# A nanobody against a DjlA domain protein

The target was a co-chaperone DjlA N-terminal domain-containing protein from Chromatiaceae: MSTLELTPYPDNSAEALLRVITLFIVSDGEVADGEVEILDDLGVFETLGVDHNRFAEVFDAYCDDLIAHAGTSRYVGLNDLEWIDAVLAPVTEVSRRRMLARVLLLVARADGHFADSELAIYRRILERWEIDLDSLAEAD

The starting binder was a 114-residue nanobody: QVQLQESGGGLVQAGGSLRLSCAASGSISRNSIMGWYRQAPGKQREFVAISGRRVTKYAGSVKGRFTISRDNAKNTVYLQMNSLEPEDTAVYYCNVASIFDVYWGQGTQVTVSA

A model of the two together, with the target as the first chain:
């Protein structure tokens, strides 16, 4: 069931993927300056065919949708699985799912650790997308 | 396929320096992040340093002592390790990662004696 609070994006669109990234990086209520730079260094925006302005639009829309869903809170509670699943639902292609899982892992590792909220969301992503972490994190 | 070859490991006394190198064979995306991780006996592999086009990050335990650099013309990443401590003893692994692929080297042993 989709929530009426989410901006509709086409399945597997750049916007749908960017919103998953947004969910992850704002999960603890703060955006570290280095996280966007890591996305840029990985060529995420080039790969999706969007620019920083489009990402900012998706980011702003997500924050507005979250406020409408959760009131004034900018945090997604760890037990708000319905919200998380709704954000994940438009990403259906296996290749895009695996690409995002890898991007998020690289963003987290560049900061030196997962925050607790980031780890919880990441585990949900792997579960819903049926991704084995070892297939992403290890060579071969 | 990309293969990574580490070199520069060895035995060094505390306070000493080593420079690790990792050369990548094959084609590497310009949007790759190259980096170093390490694993001490009985411990999990841990982050040491990464270098992207703009981003350079270090683990807190090595900040100020280690410097990562890369030579894109040679597809090579370096780790200059100064003021080495016995706690830096580990197998050091080179990593090249992109949104599509992750590659690891075989590792090079660094041993720091008191």
């Amino acid at each position: 069931m989709s929530t009426l609070e989410l901006t509709p994006y086409p399945d597997n669109s750049a916007e749908a993927l960017l919103r998953v990234i947004t969910l992850f990086i704002v999960s603890d209520g703060e955006v570290a300056d280095g996280e966007v730079e890591i996305l840029d260094d990985l060529g995420v925006f080039e790969t999706l065919g969007v620019d920083h302005n489009r990402f900012a639009e998706v980011f702003d829309a997500y924050c507005d949708d979250l406020i409408a869903h959760a009131g004034t809170s900018r945090y997604v509670g760890l037990n708000d699985l319905e919200w998380i699943d709704a954000v994940l639902a438009p990403v259906t292609e296996v290749s895009r799912r695996r690409m995002l899982a890898r991007v998020l892992l690289l963003v987290a590792r560049a900061d030196g650790h997962f925050a607790d909220s980031e780890l919880a969301i990441y585990r949900r992503i792997l579960e819903r997308w049926e991704i084995d972490l070892d297939s992403l994190a290890e060579a071969d | 396929q990309v293969q990574l070859q580490e070199s520069g490991g060895g035995l060094v006394q505390a306070g000493g320096s080593l420079r690790l190198s990792c050369a990548a064979s094959g084609s590497i995306s310009r949007n790759s992040i190259m980096g170093w991780y390490r694993q001490a006996p009985g411990k999990q592999r841990e982050f040491v340093a990464i270098s992207g086009r703009r981003v350079t990050k270090y683990a807190g335990s090595v900040k100020g002592r280690f410097t990562i650099s890369r030579d894109n013309a040679k597809n090579t990443v370096y780790l200059q390790m100064n003021s080495l401590e016995p706690e830096d003893t580990a197998v050091y692994y080179c990593n090249v990662a992109s949104i599509f692929d992750v590659y690891w080297g075989q590792g090079t042993q660094v041993t720091v004696s008191a």

The site had two sides. One target helix presented the acidic E37, D40 and D41. Beside it lay a hydrophobic patch including target L42, M99, V103 and L106, with A110 and D111 at its edge. The binder set CDR2 against the acids, CDR3 against the patch and CDR1 near target L42.

Numbering is sequential along each chain, with no antibody scheme. Every structure and every effect on binding here was computed, and none was measured. In each round, a script mutated the best design so far, which we will call the incumbent.

## The binder's three loops

We began with I50T+R53K, and predicted binding stayed put. T50 lost the contact I50 had made with target A110. K53 kept its backbone hydrogen bond to target D41 but lacked arginine's bond to the D40 backbone. Neither lost contact seemed essential, and the starting design remained the incumbent.

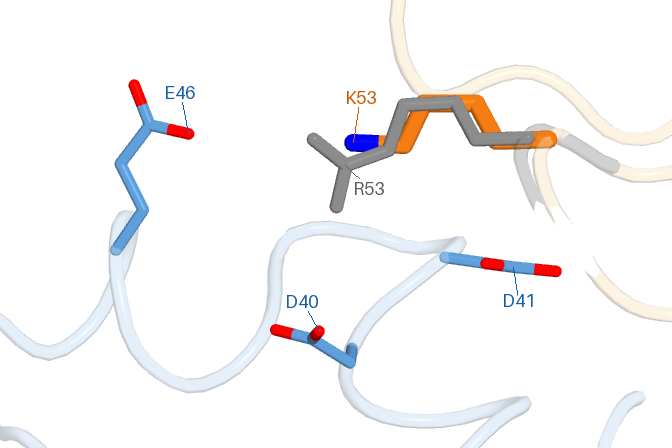
R53K near target D40, D41 and E46, with the old side chain gray, the new one orange and target residues blue. Dashes in these pictures mark polar contacts in a single prediction; the discussion ignores those that don't recur across predictions.

Round 2 tried N31S+I50F+A97G; modelled binding dropped sharply. N31 had hydrogen-bonded to target E46, while I50 and A97 had rested on target A110 and L106. The variant could not be placed reliably, so we could not tell whether added bulk or lost contact mattered more.

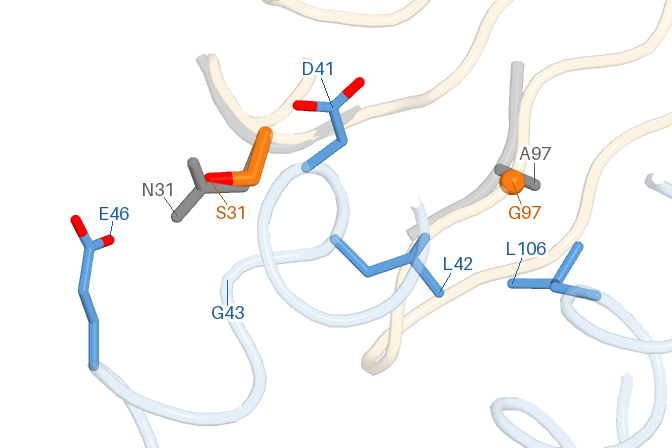
N31S+A97G with target D41, L42, G43, E46 and L106.

In round 3, there was reason to expect that K57I+A97I+S98W made binding much weaker. Isoleucine could not reproduce K57's salt bridge to target D111, and two small residues near target L106 became bulky. Lost charge and crowding were both plausible, but no dependable complex emerged to separate them.

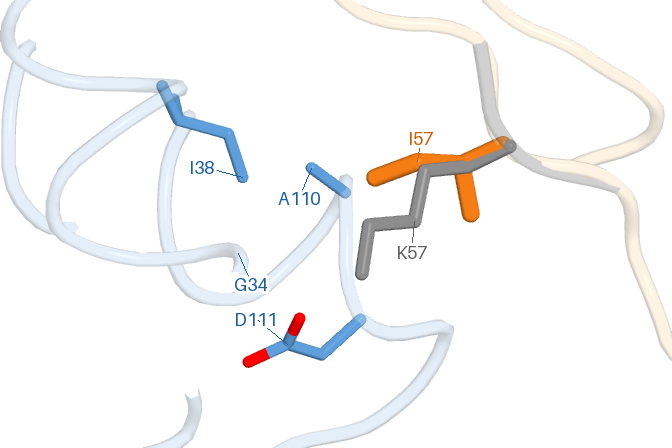
K57I laid onto the earlier design's pose, with target G34, I38, A110 and D111.

Consider round 4, G52S+R53H+V55F, which worsened predicted binding. All three positions had bordered target D41, and V55 had also nestled against target E37 and I38. Phenylalanine may have been too large there, although the variant's placement was uncertain.

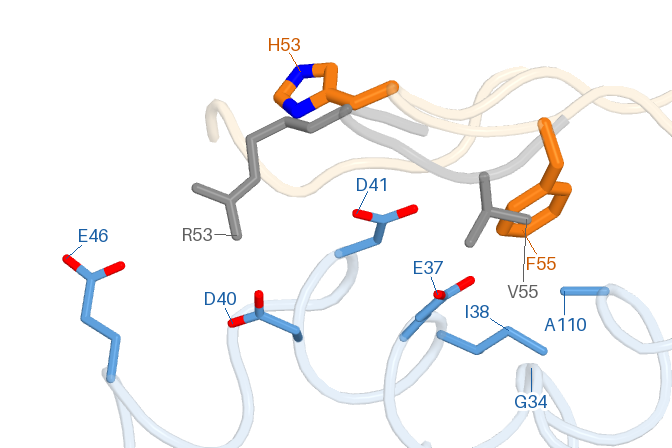
V55F+R53H with target G34, E37, I38, D40, D41, E46 and A110.

With I99N+Y103R in round 5, computed binding went far down. I99 had sat among target L42, T47, M99 and V103, whereas Y103 had only grazed target A139. Putting a polar amide in that greasy pocket was the likelier problem, though that was an inference without a trustworthy structure.

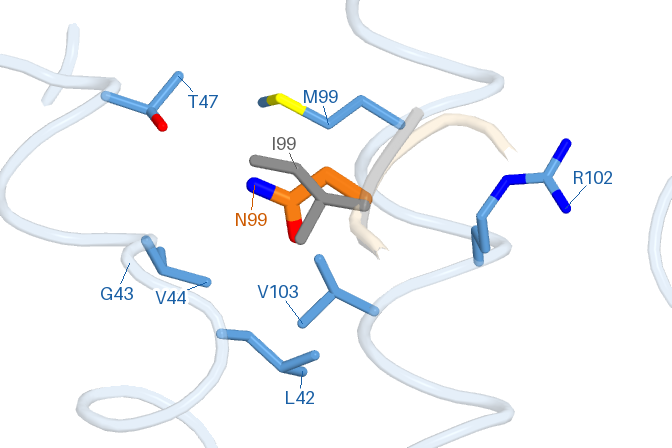
I99N laid onto the earlier design's pose, with target L42, T47, M99 and V103.

## The acidic helix and its neighbours

Round 6 tried N31H+R54T+K57R, still on the starting design; modelled binding rose. In CDR1, H31 kept the bond to target E46 and added one to the D41 backbone. T54 traded a salt bridge with target D40 for another hydrogen bond to D41, a natural partner for a hydroxyl. R57 lacked lysine's bridge to target D111, and F100 gained contact with target T47. The extra bonds around target D41 may have outweighed the lost bridges. All three mutations entered the incumbent.

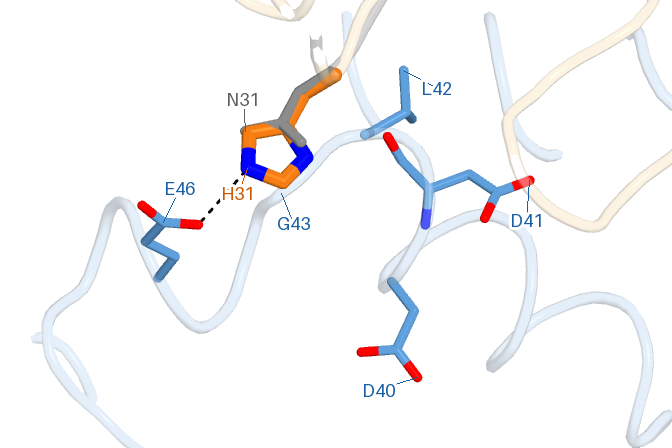
N31H with target D40, D41, L42, G43 and E46.

Round 7's V55T+R57T was expected to make binding weaker. T55 hydrogen-bonded to target D41 where valine had packed against it, and T57 bonded to the target A110 backbone, while framework F47 lost touch with target G112. The new hydrogen bonds apparently did not repay the lost packing or charge.

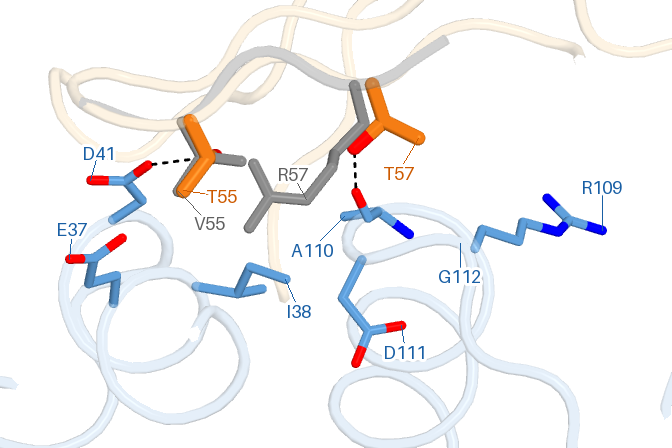
V55T+R57T with target E37, I38, D41, A110, D111 and G112.

Now take round 8, R53L+V102I, which improved predicted binding. L53 retained only the backbone bond to target D41, and I102 lay against target R102 as valine had. H31 gained contacts with target D41 and G43, while CDR3 lost some with target R102 and T47. These exchanges did not clearly explain the gain. Both mutations were carried forward.

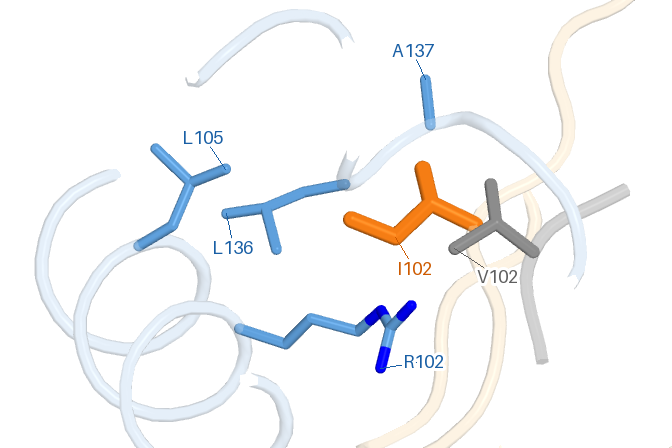
V102I with target R102, L105, L136 and A137.

## CDR2 between target D41 and A110

Round 9 brought I50W+G52D+R57Y, and computed binding fell steeply. In the incumbent, R57 now reached target G34 and formed salt bridges with E37 and D111. Tyrosine removed that charge, D52 put an acid near target D41, and W50 added bulk by target A110. Any of these could have hurt; no reliable arrangement was found.

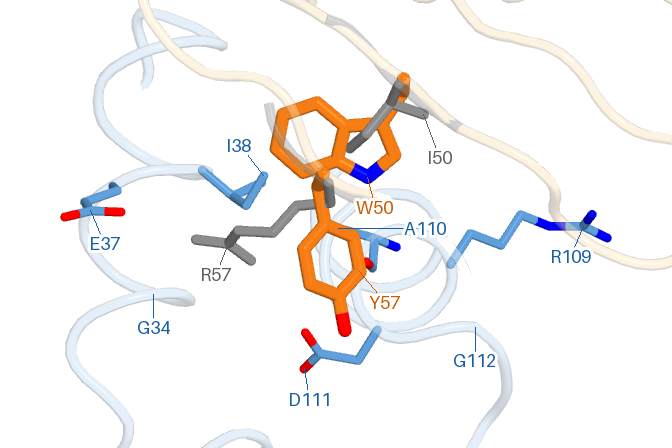
R57Y+I50W laid onto the earlier design's pose, with target G34, E37, A110 and D111.

Round 10 tried I50Y+G52S; binding dropped in the model. Y50 reached beyond target A110 to I38 and R109, and S52 hydrogen-bonded to target D41. However, I33 lost its packing against target I38, as did V55 against D41. The larger side chains may have made their contacts at their neighbours' expense.

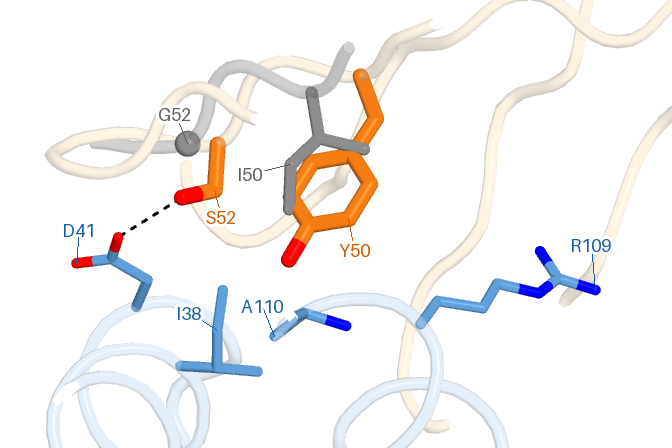
I50Y+G52S with target I38, D41, R109 and A110.

For T54N+D101G in round 11, the expectation was weaker binding. N54 bonded to target D41 as threonine had, and binder position 101 only skimmed the target before and after. The contacts did not explain this result.

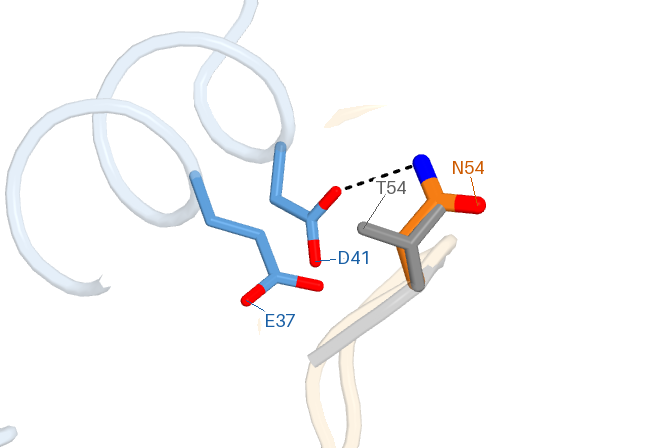
T54N with target E37 and D41.

## The hydrophobic patch and its rim

Consider T54F+I99D+F100S in round 12, which greatly worsened predicted binding. F54 had no hydroxyl for target D41, S100 removed an aromatic ring, and D99 put a charge where isoleucine had met target M99 and V103. Burying a charge is usually costly, and this echoed round 5, but the complex was too uncertain to confirm that reading.

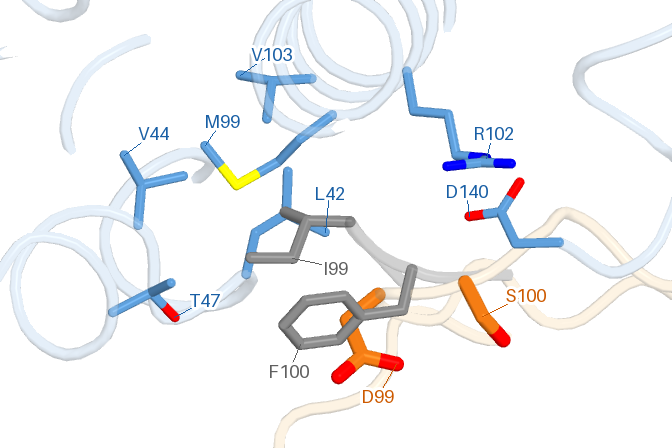
I99D+F100S laid onto the earlier design's pose, with target L42, T47, M99, R102 and V103.

After I33N+L53I+F100Y in round 13, modelled binding went down a long way. I53 and Y100 preserved the backbone bonds to target D41 and R102. N33, however, merely brushed the target, where isoleucine had pressed against target I38 and L42. Losing that hydrophobic contact was the most plausible cause.

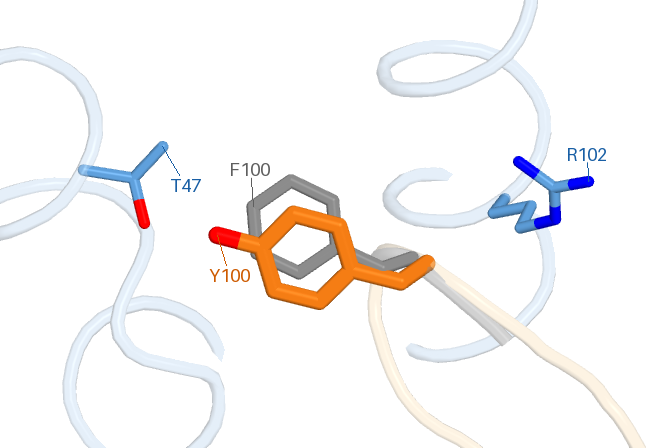
F100Y with target T47 and R102.

Round 14 tried G52S+I99L; computed binding declined. L99 kept isoleucine's packing partners and added target V44. S52 again bonded to target D41, and V55 again lost its packing there. Every variant with S52 had fared worse, which cast suspicion on it, although it was never tested alone.

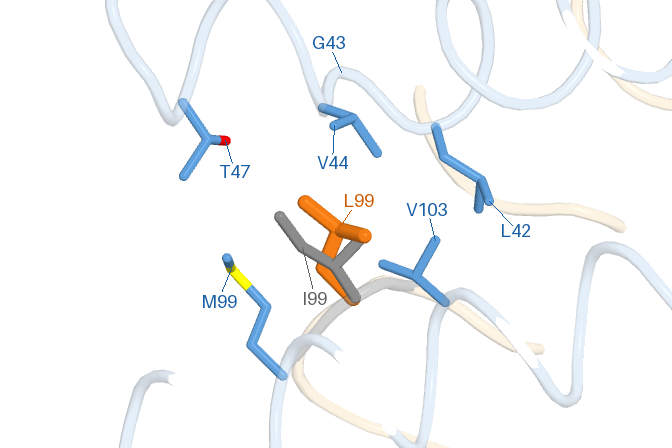
I99L with target L42, G43, V44, T47, M99 and V103.

In round 15, R57K+F100L was predicted to make binding far weaker. K57 kept the bridge to target D111 but settled on A110, giving up target G34 and E37. Arginine's broader charged group may have spanned the two acids better. L100 kept its backbone bond to target R102, yet losing the ring could also have mattered.

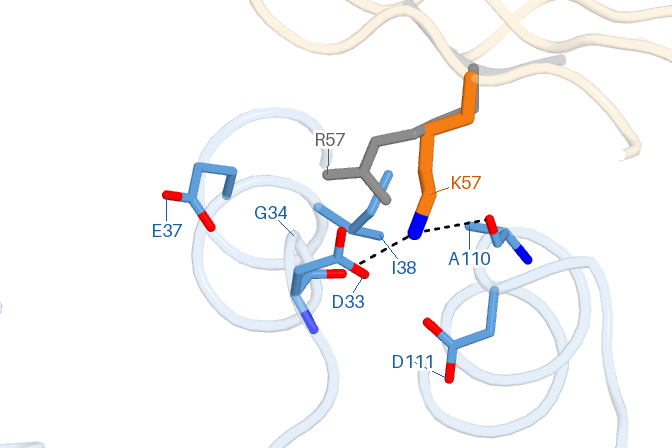
R57K with target D33, G34, E37, I38, A110 and D111.

Look next at round 16, I33L+A97G, which improved modelled binding. L33 still lay against target I38 and L42. G97 largely withdrew from target L106, and binder I102 gained contact there, perhaps using the freed space. A97G had also appeared in round 2's steep loss, with other partners and valine at 102, so context may have mattered. This pair joined the incumbent.

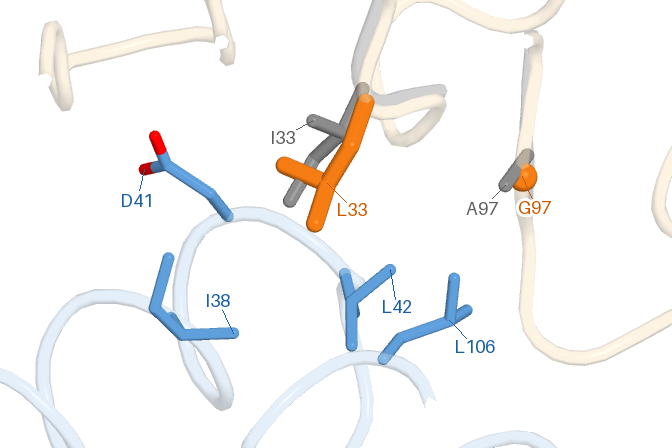
I33L+A97G with target I38, D41, L42 and L106.

With L53N+G97A+S98N in round 17, predicted binding went down. N53 kept the backbone bond to target D41, and N98 stayed marginal. A97 returned to target L106 and I102 lost it, suggesting that they competed for that surface. H31 also lost its bond to the target D41 backbone, and R57 its contact with target I38.

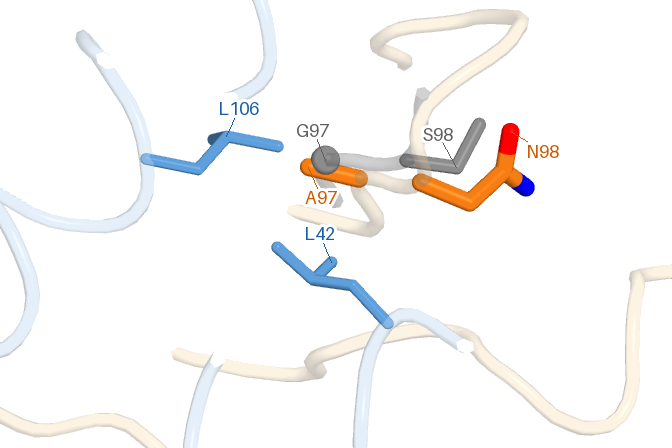
S98N+G97A with target L42 and L106.

Round 18 tried L33Y+R57Y+I99F; computed binding plunged. Rings replaced the aliphatic side chains facing target L42 and V103, and the charge bridging target E37 and D111 disappeared. Overfilling and lost salt bridges were reasonable guesses, with no credible structure to check them against.

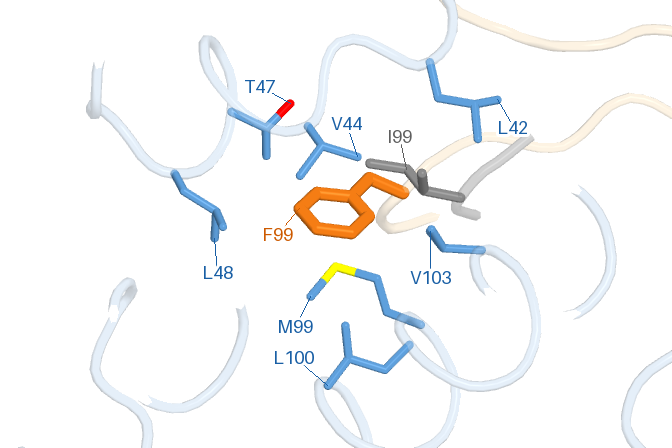
I99F with target L42, V44, T47, L48, M99, L100 and V103.

## The whole interface

The best design came from round 16, carried N31H+I33L+R53L+R54T+K57R+A97G+V102I, and was predicted to bind far better than the start: QVQLQESGGGLVQAGGSLRLSCAASGSISRHSLMGWYRQAPGKQREFVAISGLTVTRYAGSVKGRFTISRDNAKNTVYLQMNSLEPEDTAVYYCNVGSIFDIYWGQGTQVTVSA

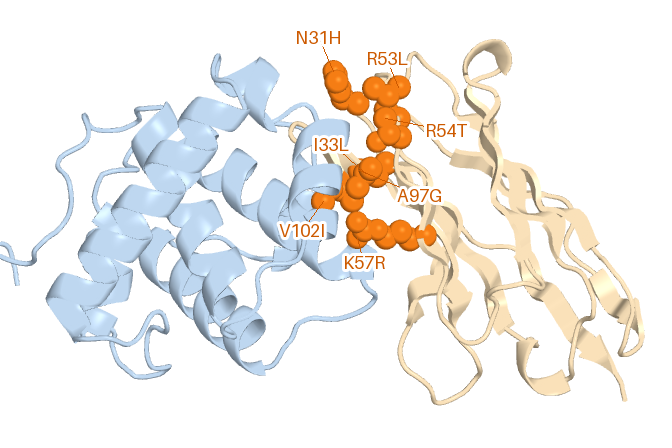
The final complex, with the target pale blue, the binder pale orange and side chains that differ from the start as orange spheres.

So what did this target want? Along the acidic helix, the predictions favored surrounding target D41 with hydrogen bonds, from the binder's backbone at 53 to 55, threonine at 54 and histidine at 31. Position 53 needed no charge, while 57 did best as arginine, reaching target E37 and D111.

On the hydrophobic surfaces, they favored medium aliphatic side chains: leucine at 33 against target I38 and L42, valine at 55 against target I38, and isoleucines at 50, 99 and 102 against target A110, the M99 and V103 pocket, and L106 respectively. Glycines at 52 and 97 appeared to leave their neighbours room.

They disfavored variants with polar residues at 33 or 99, aromatic rings at 33, 50, 55 or 99, or no positive charge at 57. Because mutations always came in groups, each of these preferences remained an inference.